Scientist: The target is a DUF1566 domain-containing protein from Campylobacter concisus: HAEELSTACYRDNDKNVVICSEKKLGRLMWQDEKQSFQGTWEQAQEYCKIVNLAGYRDWRLPTETELLSITERSNPALNTAFKYIADPKYSDYWSQTKYAIGSSYPWFVGFSLGYAGWNCVYCRLFVRCVRQY

The starting antibody Fv, numbered sequentially along each chain: VH: QVQLVQSGAEVKKPGSSVKVSCKASGGTSDDYDISWVRQAPGQGLEWMGGIFLLLEKPNYAQKFQGRVTITADESTSTAYMELSSLRSEDTAVYYCARHDVGPRYFEFWGQGTLVTVSS VL: DIVMTQSPDSLAVSLGERATINCKSSQSLFHRTMQINLLAWYQQKPGQPPKLLIYWASTRASGVPDRFSGSGSGTDFTLTISSLQAEDVAVYYCQQYLSRLFTFGQGTKVEIK

Modelled complex:
């Protein structure tokens, strides 16, 4: 009998980060800044490598599962510890996860409705970097 | 090849609870949900809720919030649906169905479990 | 909740003739980022679980005969069986999956005239 577990998150308002704990993923620190980077998937990966936030430089693009761990049934479908979402209508964020082995389509997660997707013909989406805390 | 196998039929009295299991096997993807869809005799399909198996994170249809509990054991790839305070209107076939996280159409279905609620 | 409405409730069609089923959603199912409509069609024969026929409004699932086709966009969708066969006698359901709160149409029963 596994007890129900939820992602517990809290925000450090001075450092513009959110820290979340999840049984399967451990403790993660998330970027939560007013301005969100937007770009191609390759640009998103490079952006996270150069982020210097909260005194850390080991930021990376999250996996699809990591992004889904911070979705909620709320509107927007983002854990309420987060203060910022890039665009309330078009809140699609890149993950590092590929749709399938050999596929050129990375997964993204939409926080307007809390879904994942992969067929992105426009290929310029938002970025929320993450690191292991 | 993905397969979903459900527990057997049940006869229940009003006011009791029922718990139906759905074991998933096969396939190559680890990122999927198991949903529960019921169908009363002669009626259509009604989504009740689902659970993201890897994180054991449930999501419920508003109509069933508070009466249904969906759980999972990721280590055995088994999802469970428990419906409480049963009424005769809950007599239905209960299906489990699988979808991947992104493409949320139900490609794989269990065989169905008949739950009969009668005095 | 996104309400899905099918028409007609039942349909009788002669063997080899065209069957047309309509599905309307209470809001657009078109996803701007993916440029696809998040609508599926299912076939359910008596005593069996539903079977996926069409996803993304118009893409046939693996193993589905060419006589089945889906069309439409936004709020209005159509399932067409171009030449009805005896084995196509079933109830057909549309389903939206734009929302995490999935909903189905009420079903359309197809019979041989």
């Amino acid at each position: 009998h596994a007890e129900e577990l939820s992602t517990a998150c809290y925000r450090d308002n001075d450092k513009n980060v959110v820290i979340c704990s999840e049984k399967k993923l451990g403790r993660l620190m998330w970027q939560d800044e007013k301005q969100s980077f937007q770009g191609t998937w390759e640009q998103a990966q490079e952006y996270c490598k150069i982020v210097n936030l909260a005194g850390y430089r080991d930021w990376r693009l999250p996996t699809e599962t990591e992004l889904l761990s911070i979705t909620e049934r709320s509107n927007p479908a983002l854990n309420t510890a987060f203060k910022y979402i890039a665009d309330p209508k078009y809140s699609d964020y890149w993950s590092q996860t590929k749709y399938a082995i050999g596929s050129s389509y990375p997964w993204f997660v939409g926080f307007s409705l809390g879904y994942a997707g992969w067929n992105c013909v426009y290929c310029r989406l938002f970025v929320r970097c993450v690191r292991q805390y | 090849q993905v397969q979903l196998v459900q527990s057997g039929a049940e006869v229940k009295k009003p006011g009791s609870s029922v718990k139906v299991s759905c074991k998933a096997s096969g396939g190559t993807s680890d990122d999927y949900d198991i949903s529960w869809v019921r169908q009363a005799p002669g009626q259509g399909l009604e989504w009740m809720g689902g659970i993201f198996l890897l994180l054991e994170k449930p999501n419920y249809a508003q109509k069933f919030q508070g009466r249904v509990t969906i759980t999972a054991d990721e280590s055995t790839s088994t999802a469970y649906m428990e419906l409480s305070s049963l009424r005769s209107e809950d007599t239905a076939v209960y299906y489990c169905a699988r979808h991947d996280v992104g493409p949320r159409y139900f490609e794989f279905w269990g065989q169905g479990t008949l739950v009969t609620v009668s005095s | 909740d996104i309400v899905m409405t099918q028409s007609p409730d039942s349909l009788a069609v002669s063997l080899g003739e065209r069957a047309t089923i309509n599905c309307k959603s209470s809001q657009s199912l078109f996803h701007r980022t993916m440029q696809i409509n998040l609508l599926a069609w299912y076939q359910q024969k008596p005593g069996q679980p539903p079977k996926l026929l069409i996803y993304w409004a118009s893409t046939r699932a693996s193993g589905v005969p060419d006589r089945f086709s889906g069309s439409g966009s936004g709020t209005d969708f159509t399932l067409t069986i171009s030449s009805l066969q005896a084995e196509d006698v079933a109830v057909y359901y549309c389903q939206q999956y734009l929302s995490r709160l999935f909903t189905f149409g009420q079903g359309t029963k197809v019979e041989i005239k």

Where does it sit?

Colleague: Its heavy chain (HC) meets the target's helical Glu64 to Ser69 stretch, while its light chain (LC) covers strand residues Phe108 and Tyr115. Residues without a chain label are the target's. All structures and binding effects here are computed, not measured.

Scientist: Does LC Arg32Ile/Thr33Ile retain, exceed or fall short of the starting design's binding?

Colleague: It is predicted to fall short. These CDR-L1 residues hydrogen-bond to Tyr90 and Asp92, respectively, which isoleucine side chains cannot do. The variant has no reliable pose, so that explanation is an inference.

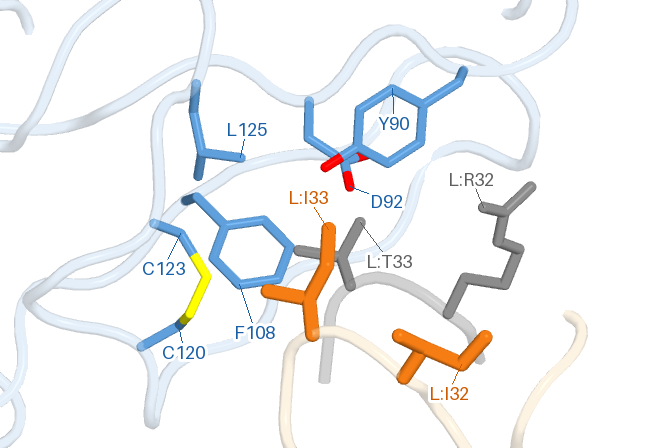
LC Arg32Ile/Thr33Ile near Tyr90 and Asp92, with old side chains gray, new ones orange and target residues blue. Only one of the repeated predictions is pictured each time, with dashes for its possible hydrogen bonds; the text goes by what most predictions agree on, which may be fewer bonds.

Scientist: What's the likely effect of LC His31Ile/Met34Gln/Arg100Phe?

Colleague: Likely a loss in binding. In the incumbent, our best design so far, LC His31 and LC Met34 lie against Phe108, and LC Arg100 hydrogen-bonds to Glu72's backbone. The new arrangement is uncertain, and no single replacement can be blamed.

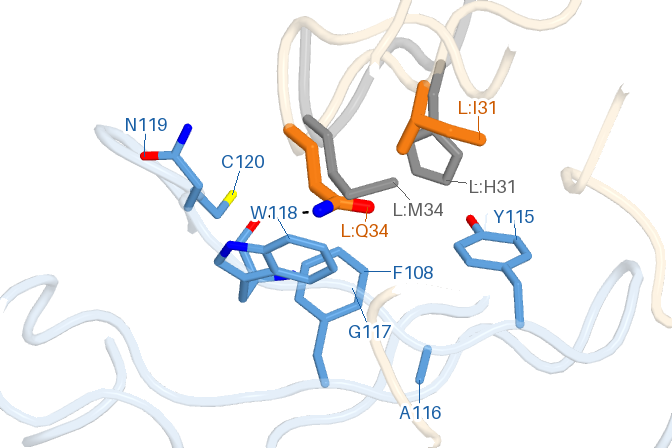
LC His31Ile/Met34Gln beside Phe108 and Tyr115.

Scientist: Would HC Phe52Asn/Leu55Arg help or hurt?

Colleague: Hurt, the prediction says, leaving no dependable pose. In CDR-H2, HC Phe52 covers Leu68, and HC Leu55 touches Leu25, Thr65 and Ser69. Polar side chains plausibly suit this partly greasy patch poorly.

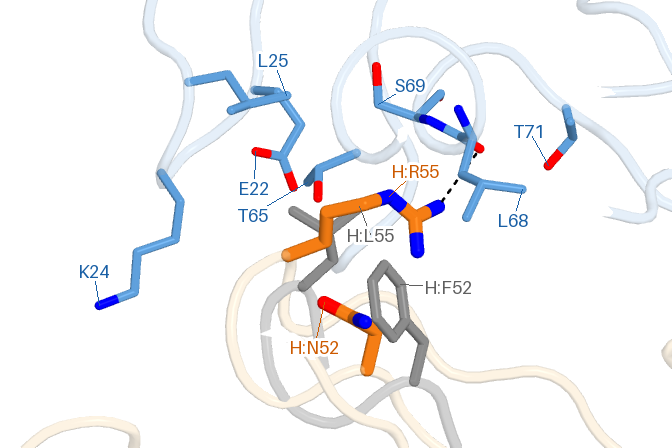
HC Phe52Asn/Leu55Arg near Leu25, Thr65 and Leu68.

Scientist: Hypothetically, would HC Leu55Val with LC Leu98Glu/Arg100Lys bind worse or better?

Colleague: Worse, as modelled, with its placement unresolved. Valine shortens the reach toward Leu25, glutamate puts charge where leucine meets Leu113, and lysine may not reproduce arginine's bond to Glu72.

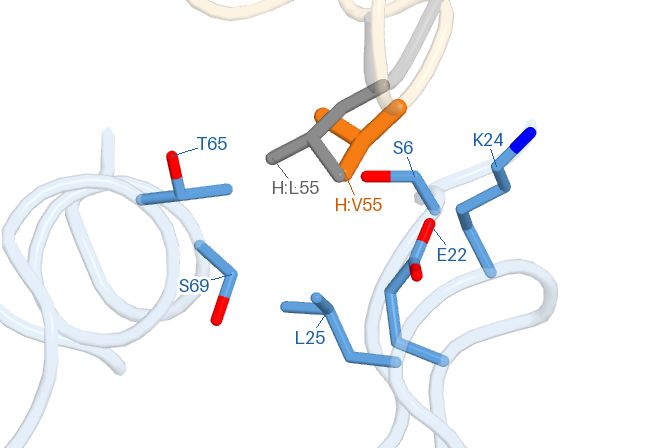
HC Leu55Val near Leu25, Thr65 and Ser69.

Scientist: How does LC Met34Leu/Gln35Phe/Arg100Ser compare with the incumbent?

Colleague: Its predicted binding falls short. Branched leucine may fit Phe108 differently from methionine, serine may not reach Glu72, and LC Gln35 has no stable contact to lose. Without a trustworthy pose, the cause stays open.

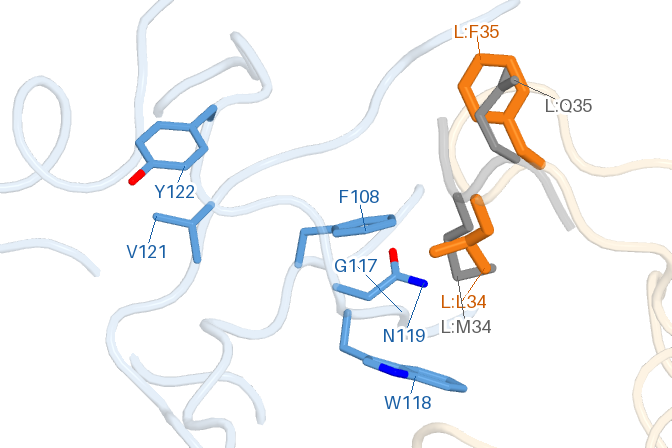
LC Met34Leu/Gln35Phe near Phe108 and Asn119.

Scientist: What should I expect from HC Phe52Ile with LC Thr33Val/Ile36Tyr?

Colleague: Likely weaker binding, and no settled pose. Isoleucine removes the ring against Leu68, while valine lacks the hydroxyl that bonds to Asp92; either could matter. LC Ile36 has no regular target partner.

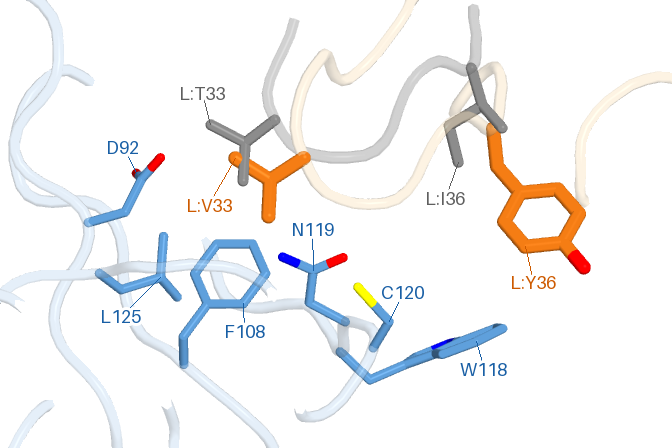
LC Thr33Val/Ile36Tyr near Asp92, Phe108 and Trp118.

Scientist: Would HC Asp31Arg with LC Met34Gln/Leu101Trp help or hurt?

Colleague: Help, by prediction, making this the incumbent. In CDR-H1, arginine turns a like-charge encounter with Glu64 into a salt bridge. In CDR-L3, leucine only grazes Arg73, whereas tryptophan rests against Glu72, Arg73 and Ala77. LC Gln34 keeps Phe108 and Gly117 but loses Asn119. Elsewhere, HC Glu56 gains salt bridges to Lys23 and Lys24, while HC Tyr60 loses its bond to Arg73. Charge matching and fuller packing plausibly share the credit.

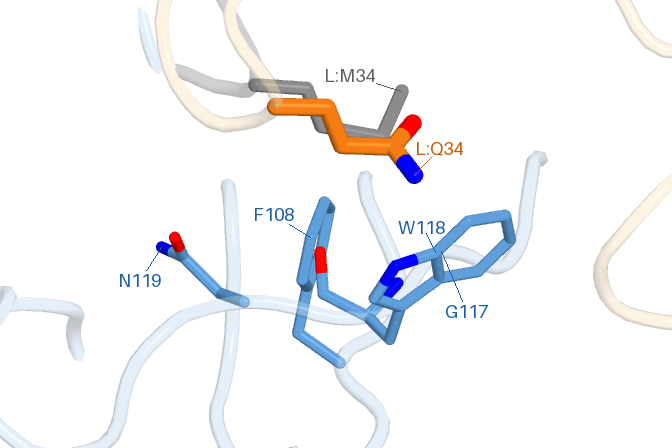
LC Met34Gln beside Phe108, Gly117 and Asn119.

Scientist: Would HC Val101Pro/Arg104Trp with LC Leu98Ile make binding worse or better?

Colleague: Neither, in the prediction, so the incumbent stays. In CDR-H3, proline gives up valine's Leu68 contact and merely brushes its neighbors. Tryptophan keeps arginine's backbone bond to Ala116 and leans on that residue instead of Tyr115. LC Ile98 still meets Leu113.

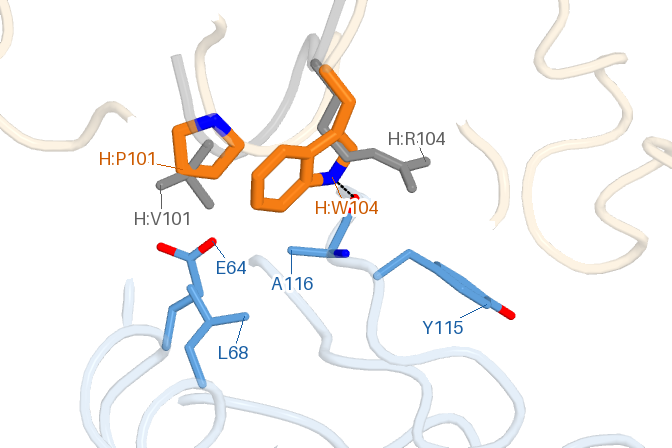
HC Val101Pro/Arg104Trp near Leu68, Tyr115 and Ala116.

Scientist: Does HC Glu56Lys/Lys57Gln with LC Trp56Leu retain the incumbent's binding?

Colleague: It is predicted to fall far short, with no credible pose. Lysine would face Lys23 and Lys24 with their own charge. Glutamine may lose HC Lys57's bonds to the Ser69 and Thr71 backbone, and leucine offers Trp118 less surface than tryptophan.

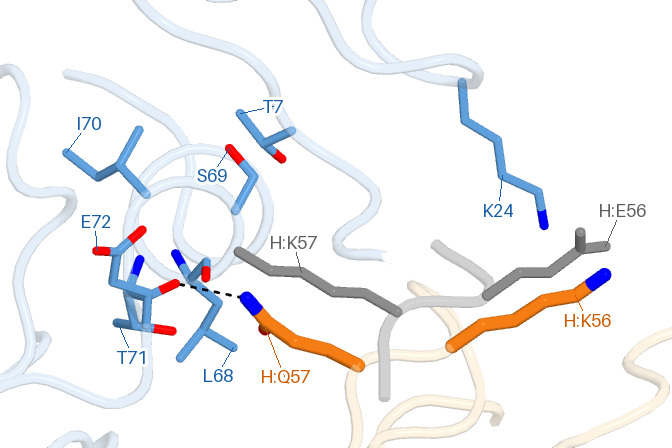
HC Glu56Lys/Lys57Gln near Lys24, Ser69 and Thr71.

Scientist: What's the likely effect of HC Leu55Asp/Pro58Arg with LC Arg32Gly?

Colleague: Likely a large loss, with the docking uncertain. Aspartate puts charge against Leu25, and glycine removes the side chain resting on Tyr90. HC Pro58 has no lasting contact but may shape its loop.

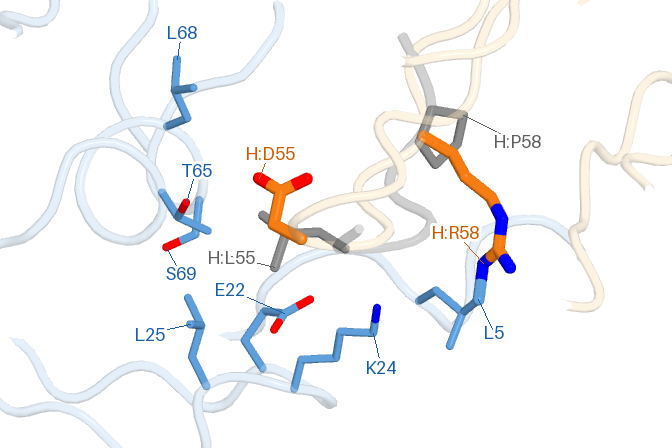
HC Leu55Asp/Pro58Arg near Leu25, Thr65 and Ser69.

Scientist: Would HC Ile51Trp/Pro58Phe with LC Arg100Val help or hurt?

Colleague: Hurt badly, as computed. Neither HC position steadily touches the target, but bulky rings might distort CDR-H2. LC Arg100 now lies against Gly114 and bonds backbone to backbone with Leu113; no firm pose shows whether valine does likewise.

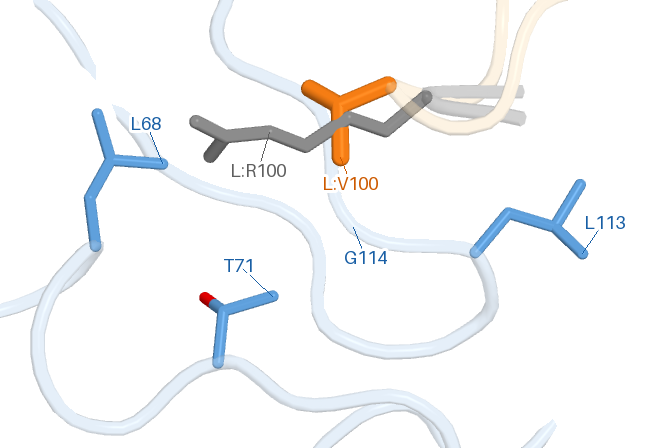
LC Arg100Val near Leu113 and Gly114.

Scientist: Hypothetically, would HC Leu54Ser with LC Leu98Ile/Arg100Phe bind worse or better?

Colleague: Better, as modelled, and it becomes the incumbent. Phenylalanine extends beyond Gly114 to Leu68, Thr71, Tyr115 and Ala116, and the backbone bond shifts to Gly114. HC Ser54 skims Lys24 and Thr65 as leucine does, and LC Ile98 keeps Leu113. HC Leu55 gains Leu68 while HC Val101 loses it, and HC Glu56 lets go of Lys23. The ring looks like the main contributor, but it also appears in the unsuccessful second round, so context seems to matter.

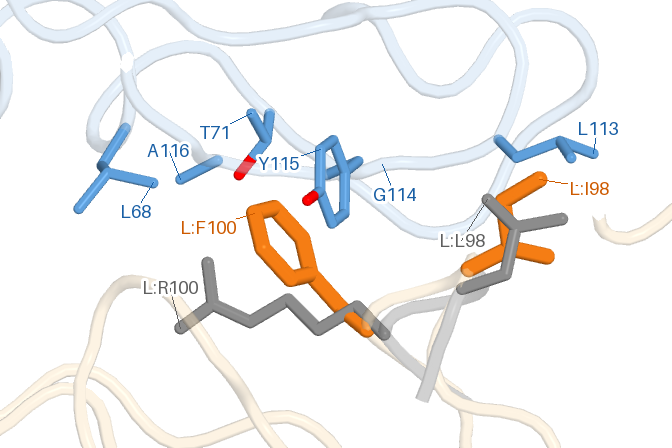
LC Leu98Ile/Arg100Phe near Leu68, Leu113 and Tyr115.

Scientist: Does HC Val101Ile with LC Ile36Lys retain, exceed or fall short of that binding?

Colleague: It is predicted to exceed it, and takes over as incumbent. The longer HC side chain meets Tyr99 instead of Trp107, while HC Arg104 gains Trp118 packing and a bond to Ala116's backbone. CDR-H3 may sit better, though LC position 36, without consistent contacts before or after, could contribute indirectly.

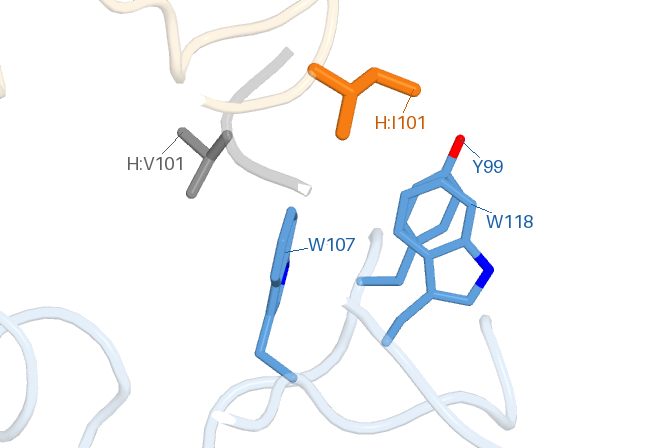
HC Val101Ile near Tyr99, Trp107 and Trp118, with the old binder laid onto the new pose.

Scientist: What's the likely effect of HC Asp30Asn with LC His31Ile/Gln35Lys?

Colleague: Likely a large loss. LC Ile31 keeps Tyr115 but loses histidine's contact with Phe108; the other replaced positions stay unengaged. LC Thr33 also leaves Phe108, HC Ile101 leaves Tyr99, and HC Arg104 leaves Trp118. LC His31Ile features in the second round too, suggesting the flat ring matters, though neither round isolates it.

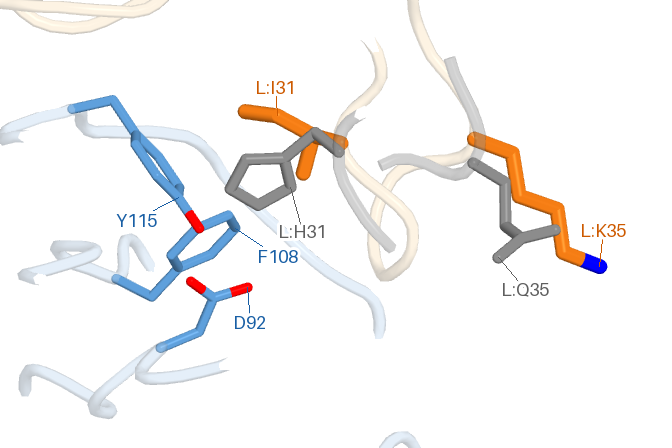
LC His31Ile/Gln35Lys near Phe108 and Tyr115.

Scientist: Which design comes out best?

Colleague: The one carrying HC Asp31Arg/Leu54Ser/Val101Ile and LC Met34Gln/Ile36Lys/Leu98Ile/Arg100Phe/Leu101Trp. It has a confident modelled interface and far better predicted binding than the start.

Its sequence: VH: QVQLVQSGAEVKKPGSSVKVSCKASGGTSDRYDISWVRQAPGQGLEWMGGIFLSLEKPNYAQKFQGRVTITADESTSTAYMELSSLRSEDTAVYYCARHDIGPRYFEFWGQGTLVTVSS VL: DIVMTQSPDSLAVSLGERATINCKSSQSLFHRTQQKNLLAWYQQKPGQPPKLLIYWASTRASGVPDRFSGSGSGTDFTLTISSLQAEDVAVYYCQQYISFWFTFGQGTKVEIK

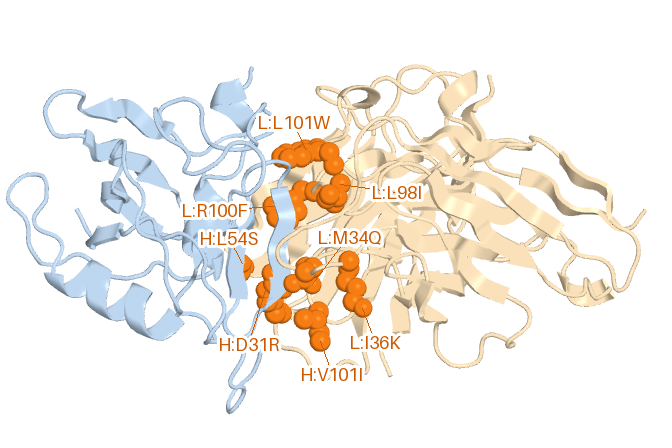
The whole final complex, with the target pale blue, the binder pale orange and side chains differing from the start as orange spheres.

Scientist: So what does this target want?

Colleague: The predictions favor matched charges: HC Arg31 against Glu64, and HC Glu56 against Lys24. They favor hydrophobic cover for Leu68 from HC Phe52, HC Leu55 and LC Phe100, a broad LC Trp101 against Arg73, and aliphatic LC Ile98 and HC Ile101 against Leu113 and Tyr99. LC His31 and LC Gln34 engage Phe108 and Tyr115, while LC Thr33 and HC Lys57 supply hydrogen bonds to Asp92 and the target backbone.

They disfavor like charges facing each other, charged or shorter residues at HC 55, and stripping CDR-L1 of its histidine ring or hydrogen-bonding groups. Because every round combines replacements, each individual preference remains an inference.